# Designing a minibinder against the toxin RelE

The target is the addiction module toxin RelE from Atopobiaceae: MRCQGFFLTEDAVDDLVELEAYVLTYQDISFVEVLEDCFLEAFHGLLAQVDHHSVYQFEPPMPTLHTYRSINVYNYKVFYHVDDRQVVIYRIRHLLSDFLRMSW

The starting binder, our first lead, has 79 residues: DAVERLFEYIREALKQIAKLMRNGDESKDEEIEELFREAIEEIEEFKRENGDASEIVDLAAAILLFFLKFFRSNRQIRQ

Predicted starting complex, target first:
């Protein structure tokens, strides 16, 4: 099975906008632009990696909101799941606070 | 504040774009492109009216460009 794209939820859009604004408080705009490229590269990497392991990750039918995966980009953890050959990024949280502040 | 209103406009436009993209429906591509065009013009008009871009306006432009790359990359993958 080949994944056909990567998408952000509205919550993930808000998370990305918020984190970029935060990073801008202690880095310049060109750093933020490099970070954006890192996120995009990471999202593309998820497509390739998911294609190689998609059968394993979808093995049991689990009606739970907690069968999600994550990767790290810079100081942030990107939470995603795969739904019908699409990678859906649903939260992006700072590594220090990602589990304490997450709401589902 | 005019800067805050611009930034919130861009944020809301991006959320609408994300919603439209998630349907995976090619019929929404023109609507998405129009939302990007409208957002870009709002930033450009703001810069013309206010002279100096604040760092928040620069951020809004950077985020918008990132999402345009994101959208166009997804469209390529779909083909």
């Amino acid at each position: 099975m080949r994944c056909q794209g990567f998408f952000l939820t509205e919550d993930a859009v808000d998370d990305l906008v918020e984190l970029e604004a935060y990073v801008l408080t202690y880095q310049d705009i060109s750093f933020v632009e490099v970070l954006e490229d890192c996120f995009l590269e990471a999202f593309h990497g998820l497509l390739a990696q998911v294609d190689h392991h998609s059968v394993y990750q979808f093995e049991p039918p689990m009606p739970t909101l907690h069968t999600y995966r994550s990767i790290n980009v810079y100081n942030y953890k990107v939470f995603y799941h795969v739904d019908d050959r699409q990678v859906v990024i649903y939260r992006i949280r700072h590594l220090l606070s990602d589990f304490l502040r997450m709401s589902w | 504040d005019a800067v805050e209103r611009l930034f919130e406009y861009i944020r809301e436009a991006l959320k609408q774009i994300a919603k439209l993209m998630r349907n995976g429906d090619e019929s929404k591509d023109e609507e998405i492109e129009e939302l990007f065009r409208e957002a870009i013009e709002e930033i450009e008009e703001f810069k013309r009216e206010n002279g100096d871009a604040s760092e928040i306006v620069d951020l809004a432009a950077a985020i918008l460009l990132f999402f345009l790359k994101f959208f166009r990359s997804n469209r390529q993958i779909r083909q």

The binder's first and third helices face a site built largely from RelE helices and a strand. There, hydrophobic target residues such as Leu8, Val13, Leu16 and Leu40 lie alongside acidic Asp14, Glu20, Glu36 and Asp37. Every structure and outcome here is computed, and nothing has been measured.

## 1. Position 67

Q: What happens on mutating binder phenylalanine 67 to arginine, in helix 3?

A: The mutant ranks worse. Phe67 rests against target Leu8, Val13 and Leu16. Arginine keeps only Leu16 of these and forms a salt bridge with target Glu20, which apparently cannot repay the lost hydrophobic packing.

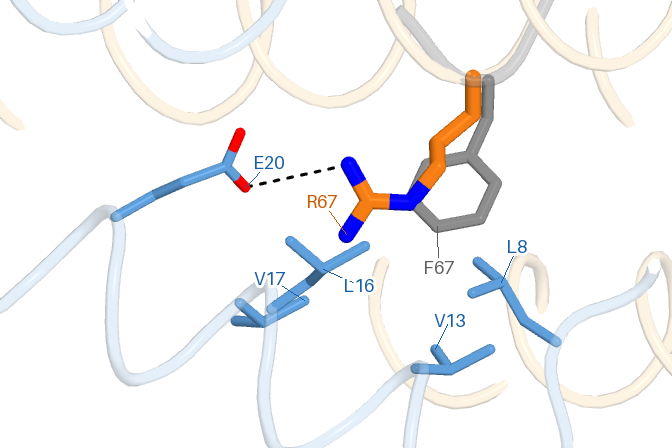
Phenylalanine 67 (old side chain, gray) to arginine (new, orange), with target Leu8, Val13, Leu16 and Glu20 (blue). Only one of the repeated predictions is pictured each time, with dashes for its possible hydrogen bonds; the text goes by what most predictions agree on, which may be fewer bonds.

## 2. Position 74

Q: How about asparagine 74 to lysine, further along that helix?

A: Predicted binding is far weaker. Asn74 hydrogen-bonds to the backbone of target Phe6, whereas lysine only grazes that residue. A short amide probably fits this strand better than a long, charged chain.

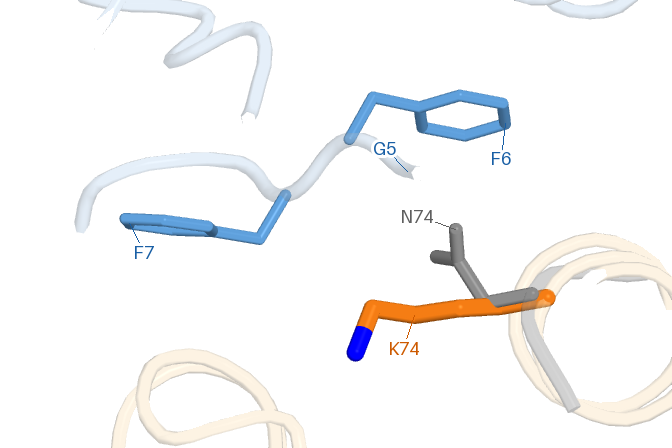
Asparagine 74 to lysine, beside target Gly5, Phe6 and Phe7.

## 3. Position 63

Q: What follows from isoleucine 63 to valine, also in helix 3?

A: The ranking hardly moves, so the lead stays. Ile63 packs against target Val17 and Glu20, which the smaller valine merely brushes, suggesting some tolerance for looser packing.

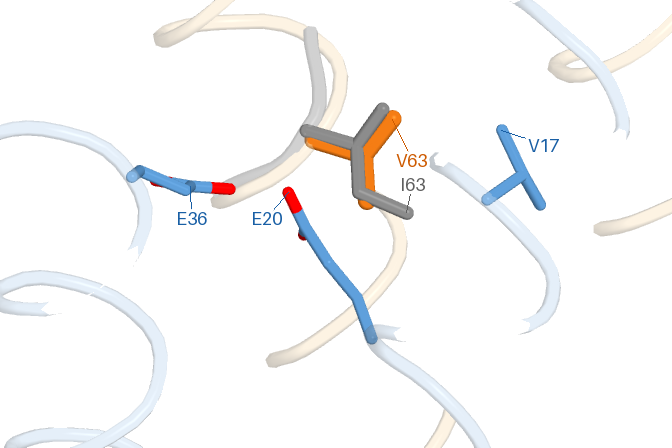
Isoleucine 63 to valine, near target Val17, Glu20 and Glu36.

## 4. Position 18

Q: And alanine 18 to glutamate, in helix 1?

A: It comes out about level and is not kept. Alanine scarcely reaches target Leu8, while glutamate packs against it and hydrogen-bonds to its backbone. Losses elsewhere, including binder Lys19's salt bridge to target Glu10, may offset this.

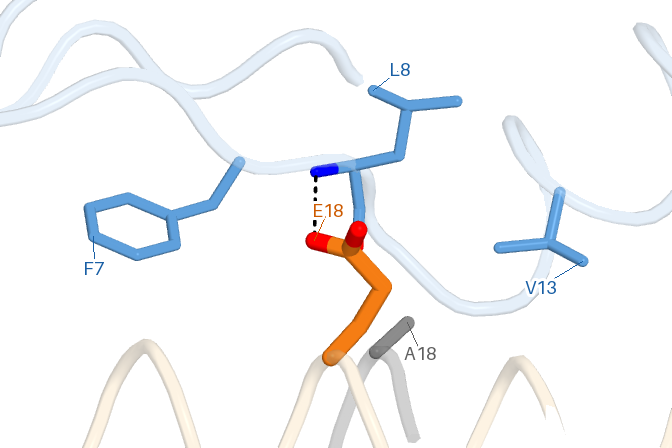
Alanine 18 to glutamate, with target Phe7, Leu8 and Val13.

## 5. Positions 62, 63, 66 and 78

Q: How does helix 3 take alanine 62 to glutamate, isoleucine 63 to proline, phenylalanine 66 to aspartate and arginine 78 to lysine?

A: The mutant ranks far worse, and its placement is uncertain. Proline may distort the helix, and aspartate seems ill suited to replace a ring lying against target Leu16, Glu36, Phe39 and Leu40.

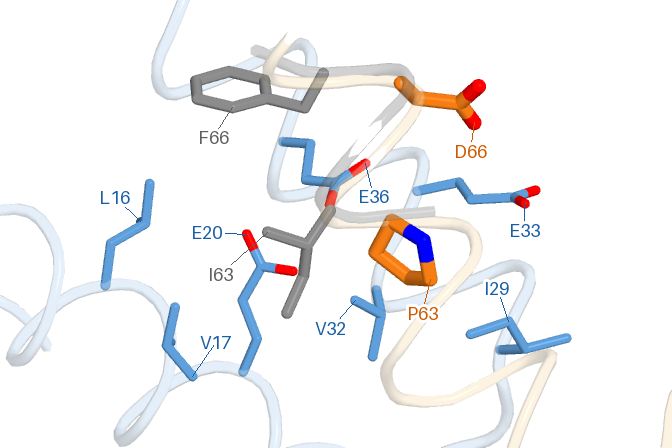
Phenylalanine 66 to aspartate and isoleucine 63 to proline, overlaid on the lead's pose near target Leu16, Val17 and Glu36.

## 6. Positions 7, 18, 62 and 66

Q: What about binder phenylalanine 7 to methionine, alanine 18 to glutamate, alanine 62 to tyrosine and phenylalanine 66 to tyrosine?

A: This falls far behind in the prediction, with no dependable contacts to explain why. Glu18 alone is neutral, so suspicion falls on the others or the combination; the tyrosines might crowd target Glu36.

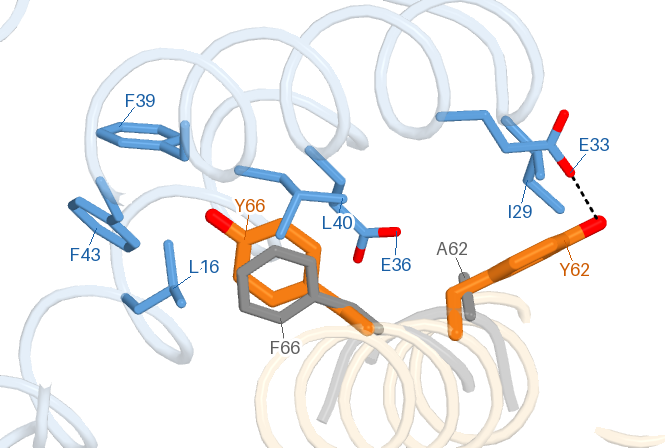
Phenylalanine 66 and alanine 62 to tyrosine, with target Ile29, Glu36 and Leu40.

## 7. Positions 11, 19, 59 and 66

Q: Where do arginine 11 to tyrosine, lysine 19 to methionine, leucine 59 to tyrosine and phenylalanine 66 to leucine leave us?

A: Predicted binding is weaker. Helix 1 loses its salt bridges to target Asp14 and Glu10, and Leu66 retains only target Glu36. Tyr11 and Tyr59 hydrogen-bond to target Asp14 and the Val17 backbone respectively, apparently without compensating. No mutation can be singled out.

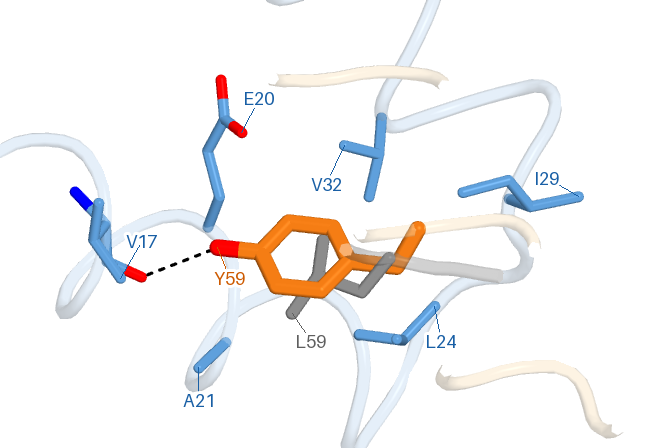
Leucine 59 to tyrosine, among target Val17, Glu20, Leu24 and Ile29.

## 8. Position 18

Q: What does alanine 18 to asparagine do?

A: It ranks about the same, leaving the lead unchanged. Asparagine hydrogen-bonds to the target's Leu8 backbone, but binder Lys15 loses packing. As with glutamate, contacts seem to be traded rather than added.

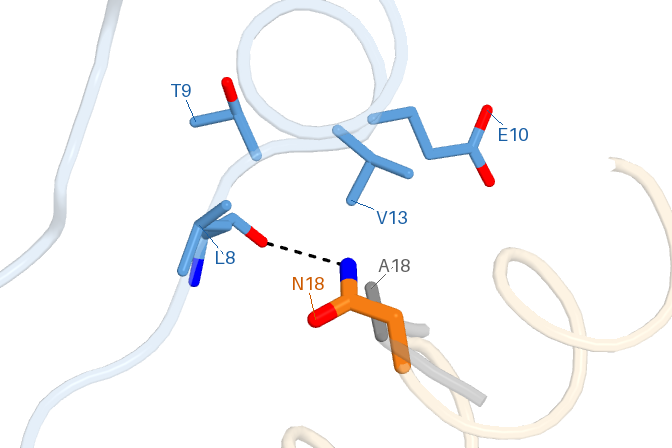
Alanine 18 to asparagine, beside target Leu8 and Val13.

## 9. Position 70

Q: How does phenylalanine 70 to methionine fare, in helix 3?

A: It ranks better and becomes the current lead. Methionine keeps the ring's contacts with target Phe6, Leu8 and Phe43 but gives up target Phe7. A flexible chain may settle more comfortably into this hydrophobic patch, though the contacts alone do not explain the gain.

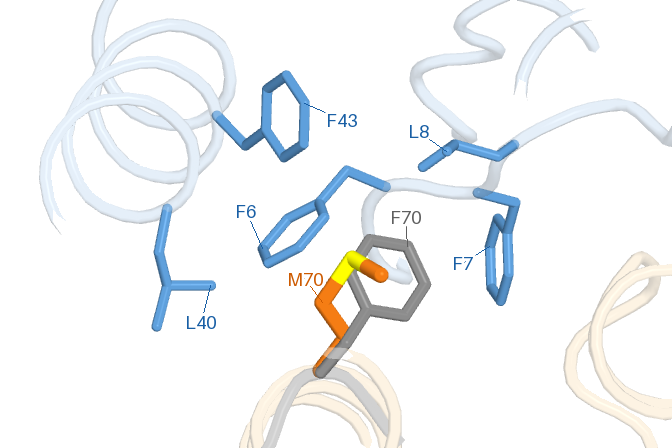
Phenylalanine 70 to methionine, among target Phe6, Leu8 and Phe43.

## 10. Positions 15, 63, 66 and 78

Q: With Met70 in place, what comes of lysine 15 to tyrosine, isoleucine 63 to lysine, phenylalanine 66 to valine and arginine 78 to leucine?

A: Predicted binding is far weaker, and no reliable arrangement emerges. Removing Lys15's salt bridge to target Asp14 while disturbing helix 3's hydrophobic face is a plausible cause.

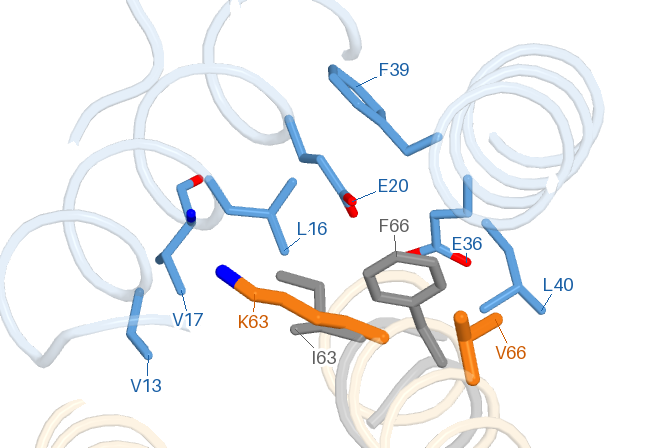
Phenylalanine 66 to valine and isoleucine 63 to lysine, overlaid on the lead's pose near target Leu16, Val17 and Leu40.

## 11. Positions 15, 62, 74 and 78

Q: What of lysine 15 to asparagine, alanine 62 to aspartate, asparagine 74 to isoleucine and arginine 78 to leucine?

A: The mutant ranks far worse and cannot be placed with confidence. Asn15 lacks the charge to pair with target Asp14, and Ile74's side chain cannot hydrogen-bond to the target strand. Either could contribute.

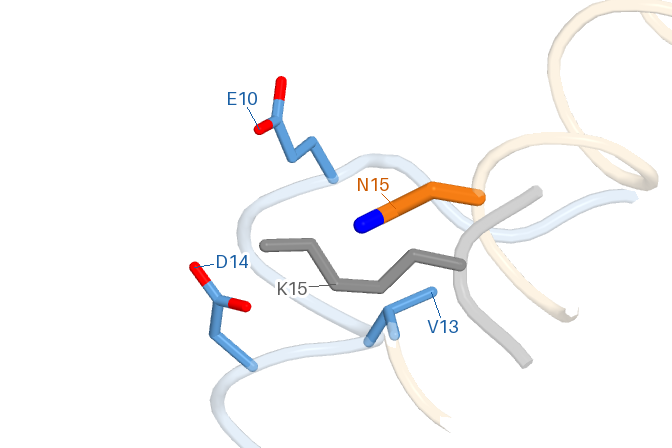
Lysine 15 to asparagine, with target Glu10, Val13 and Asp14.

## 12. Positions 15, 18, 59 and 66

Q: Suppose we combine lysine 15 to glutamate, alanine 18 to serine, leucine 59 to isoleucine and phenylalanine 66 to asparagine?

A: The prediction puts this far behind the current lead. Glu15 brings like charge near target Asp14, Ile59 packs only against target Leu24, and Asn66 loses the ring's hydrophobic partners. Together these probably outweigh Ser18's new hydrogen bonds to the target backbone.

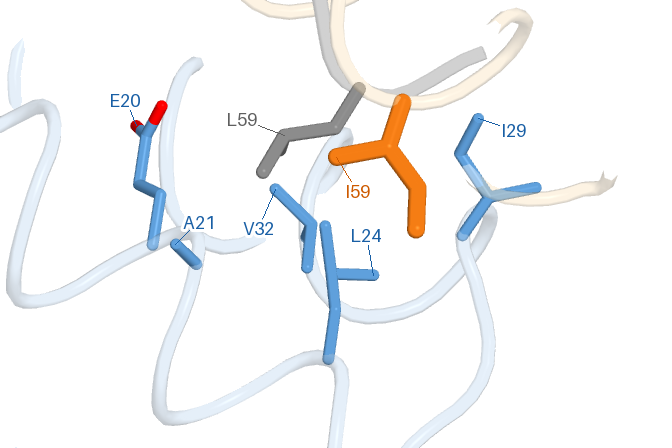
Leucine 59 to isoleucine, near target Glu20, Ala21, Leu24 and Ile29.

## 13. Positions 22, 55, 58 and 73

Q: How about arginine 22 to glutamate in a loop, plus glutamate 55 to lysine, aspartate 58 to glutamine and serine 73 to valine in helix 3?

A: This comes out ahead in the prediction, and all four mutations join the current lead. Val73 exchanges serine's hydrogen bond to target His44 for packing against His44 and Leu40. Glu22 and Lys55 settle against target Phe7 and Leu24 respectively, while Gln58 maintains contact with target Ile29. Added packing and a less acidic helix 3 may suit this acidic site, but the credit cannot be divided.

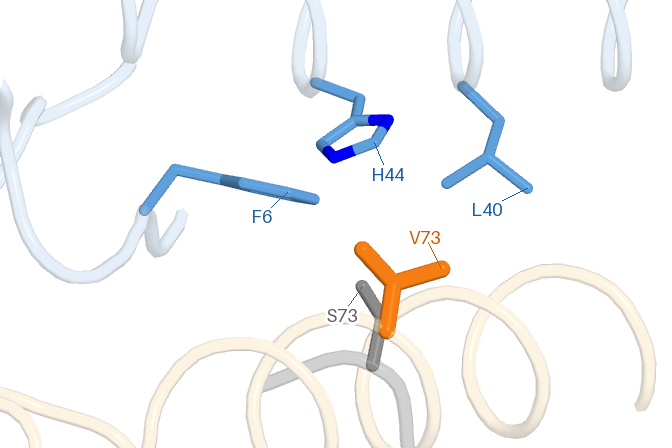
Serine 73 to valine, with target Phe6, Leu40 and His44.

## 14. Positions 22, 62, 66 and 70

Q: What follows from glutamate 22 to lysine, alanine 62 to isoleucine, phenylalanine 66 to arginine and methionine 70 to arginine?

A: The mutant ranks far worse. Arg66 pairs with target Asp37, but binder Lys69 loses that same salt bridge, and Arg70 lets go of target Leu8 and Phe43. Charges in hydrophobic surroundings probably cost more than Ile62's new packing returns.

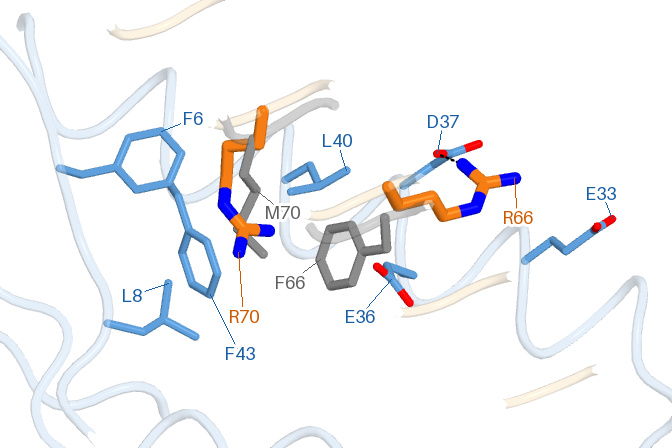
Phenylalanine 66 and methionine 70 to arginine, among target Leu8, Asp37, Leu40 and Phe43.

## 15. Positions 7, 22, 24 and 66

Q: And binder phenylalanine 7 to tyrosine, glutamate 22 to aspartate, glycine 24 to glutamate and phenylalanine 66 to histidine?

A: Predicted binding weakens. His66 hydrogen-bonds to target Glu20 and the Glu36 backbone but leaves Leu16, Phe39 and Leu40, while binder Met70 loses target Leu8. New contacts from Tyr7 and Glu24 apparently fall short, though no mutation is isolated.

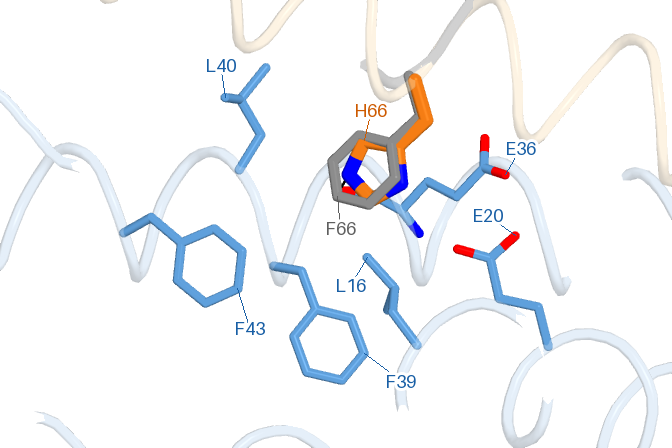
Phenylalanine 66 to histidine, near target Leu16, Glu20 and Glu36.

## 16. Position 66

Q: What does phenylalanine 66 to leucine do alone?

A: It ranks about level, and the current lead stays. Leucine loses target Leu16, Phe39 and Leu40 but keeps Glu36, which gains a hydrogen bond with binder Ile63's backbone. The ring thus seems dispensable here, so earlier setbacks may reflect the particular replacement or its companion mutations.

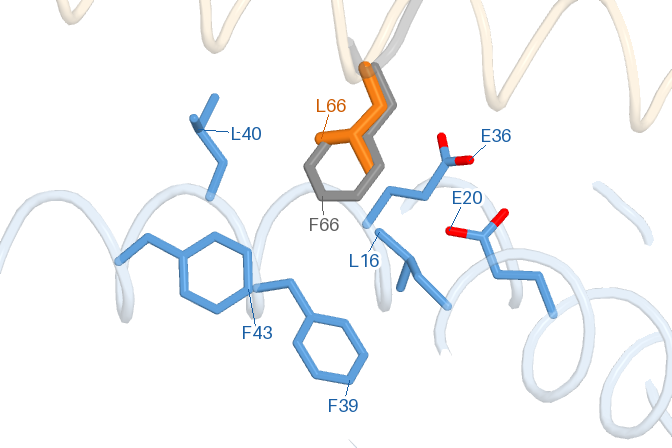
Phenylalanine 66 to leucine, with target Leu16, Glu36, Phe39 and Leu40.

## What RelE wants from a binder

The best design overall is: DAVERLFEYIREALKQIAKLMENGDESKDEEIEELFREAIEEIEEFKRENGDASKIVQLAAAILLFFLKMFRVNRQIRQ

It carries Glu22, Lys55, Gln58, Met70 and Val73, ranks better than the start and has a confidently predicted interface.

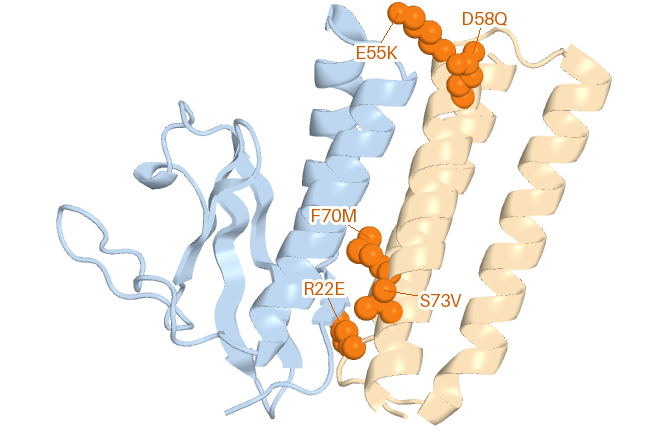
The final complex, with the target pale blue, the binder pale orange and mutated side chains as orange spheres.

The predictions favor a hydrophobic face on binder helix 3, with Phe67 against target Leu8, Val13 and Leu16, and Met70 against target Phe6, Leu8, Leu40 and Phe43. Binder Leu59, Ile63 and Phe66 extend that face, with valine tolerated at 63 and leucine at 66. Glu22, Lys55, Gln58 and Val73 are favored as a group.

Around this core, they favor keeping binder Asn74 for the target's Phe6 backbone. Binder Arg11 and Lys15 pair with target Asp14, and binder Lys69 with target Asp37, although none of these positive charges is tested alone.

The predictions argue against arginine at 67 and lysine at 74, and against combinations that put charge or proline into the hydrophobic face or remove Lys15. Extra hydrogen bonding, as at position 18, need not improve predicted binding.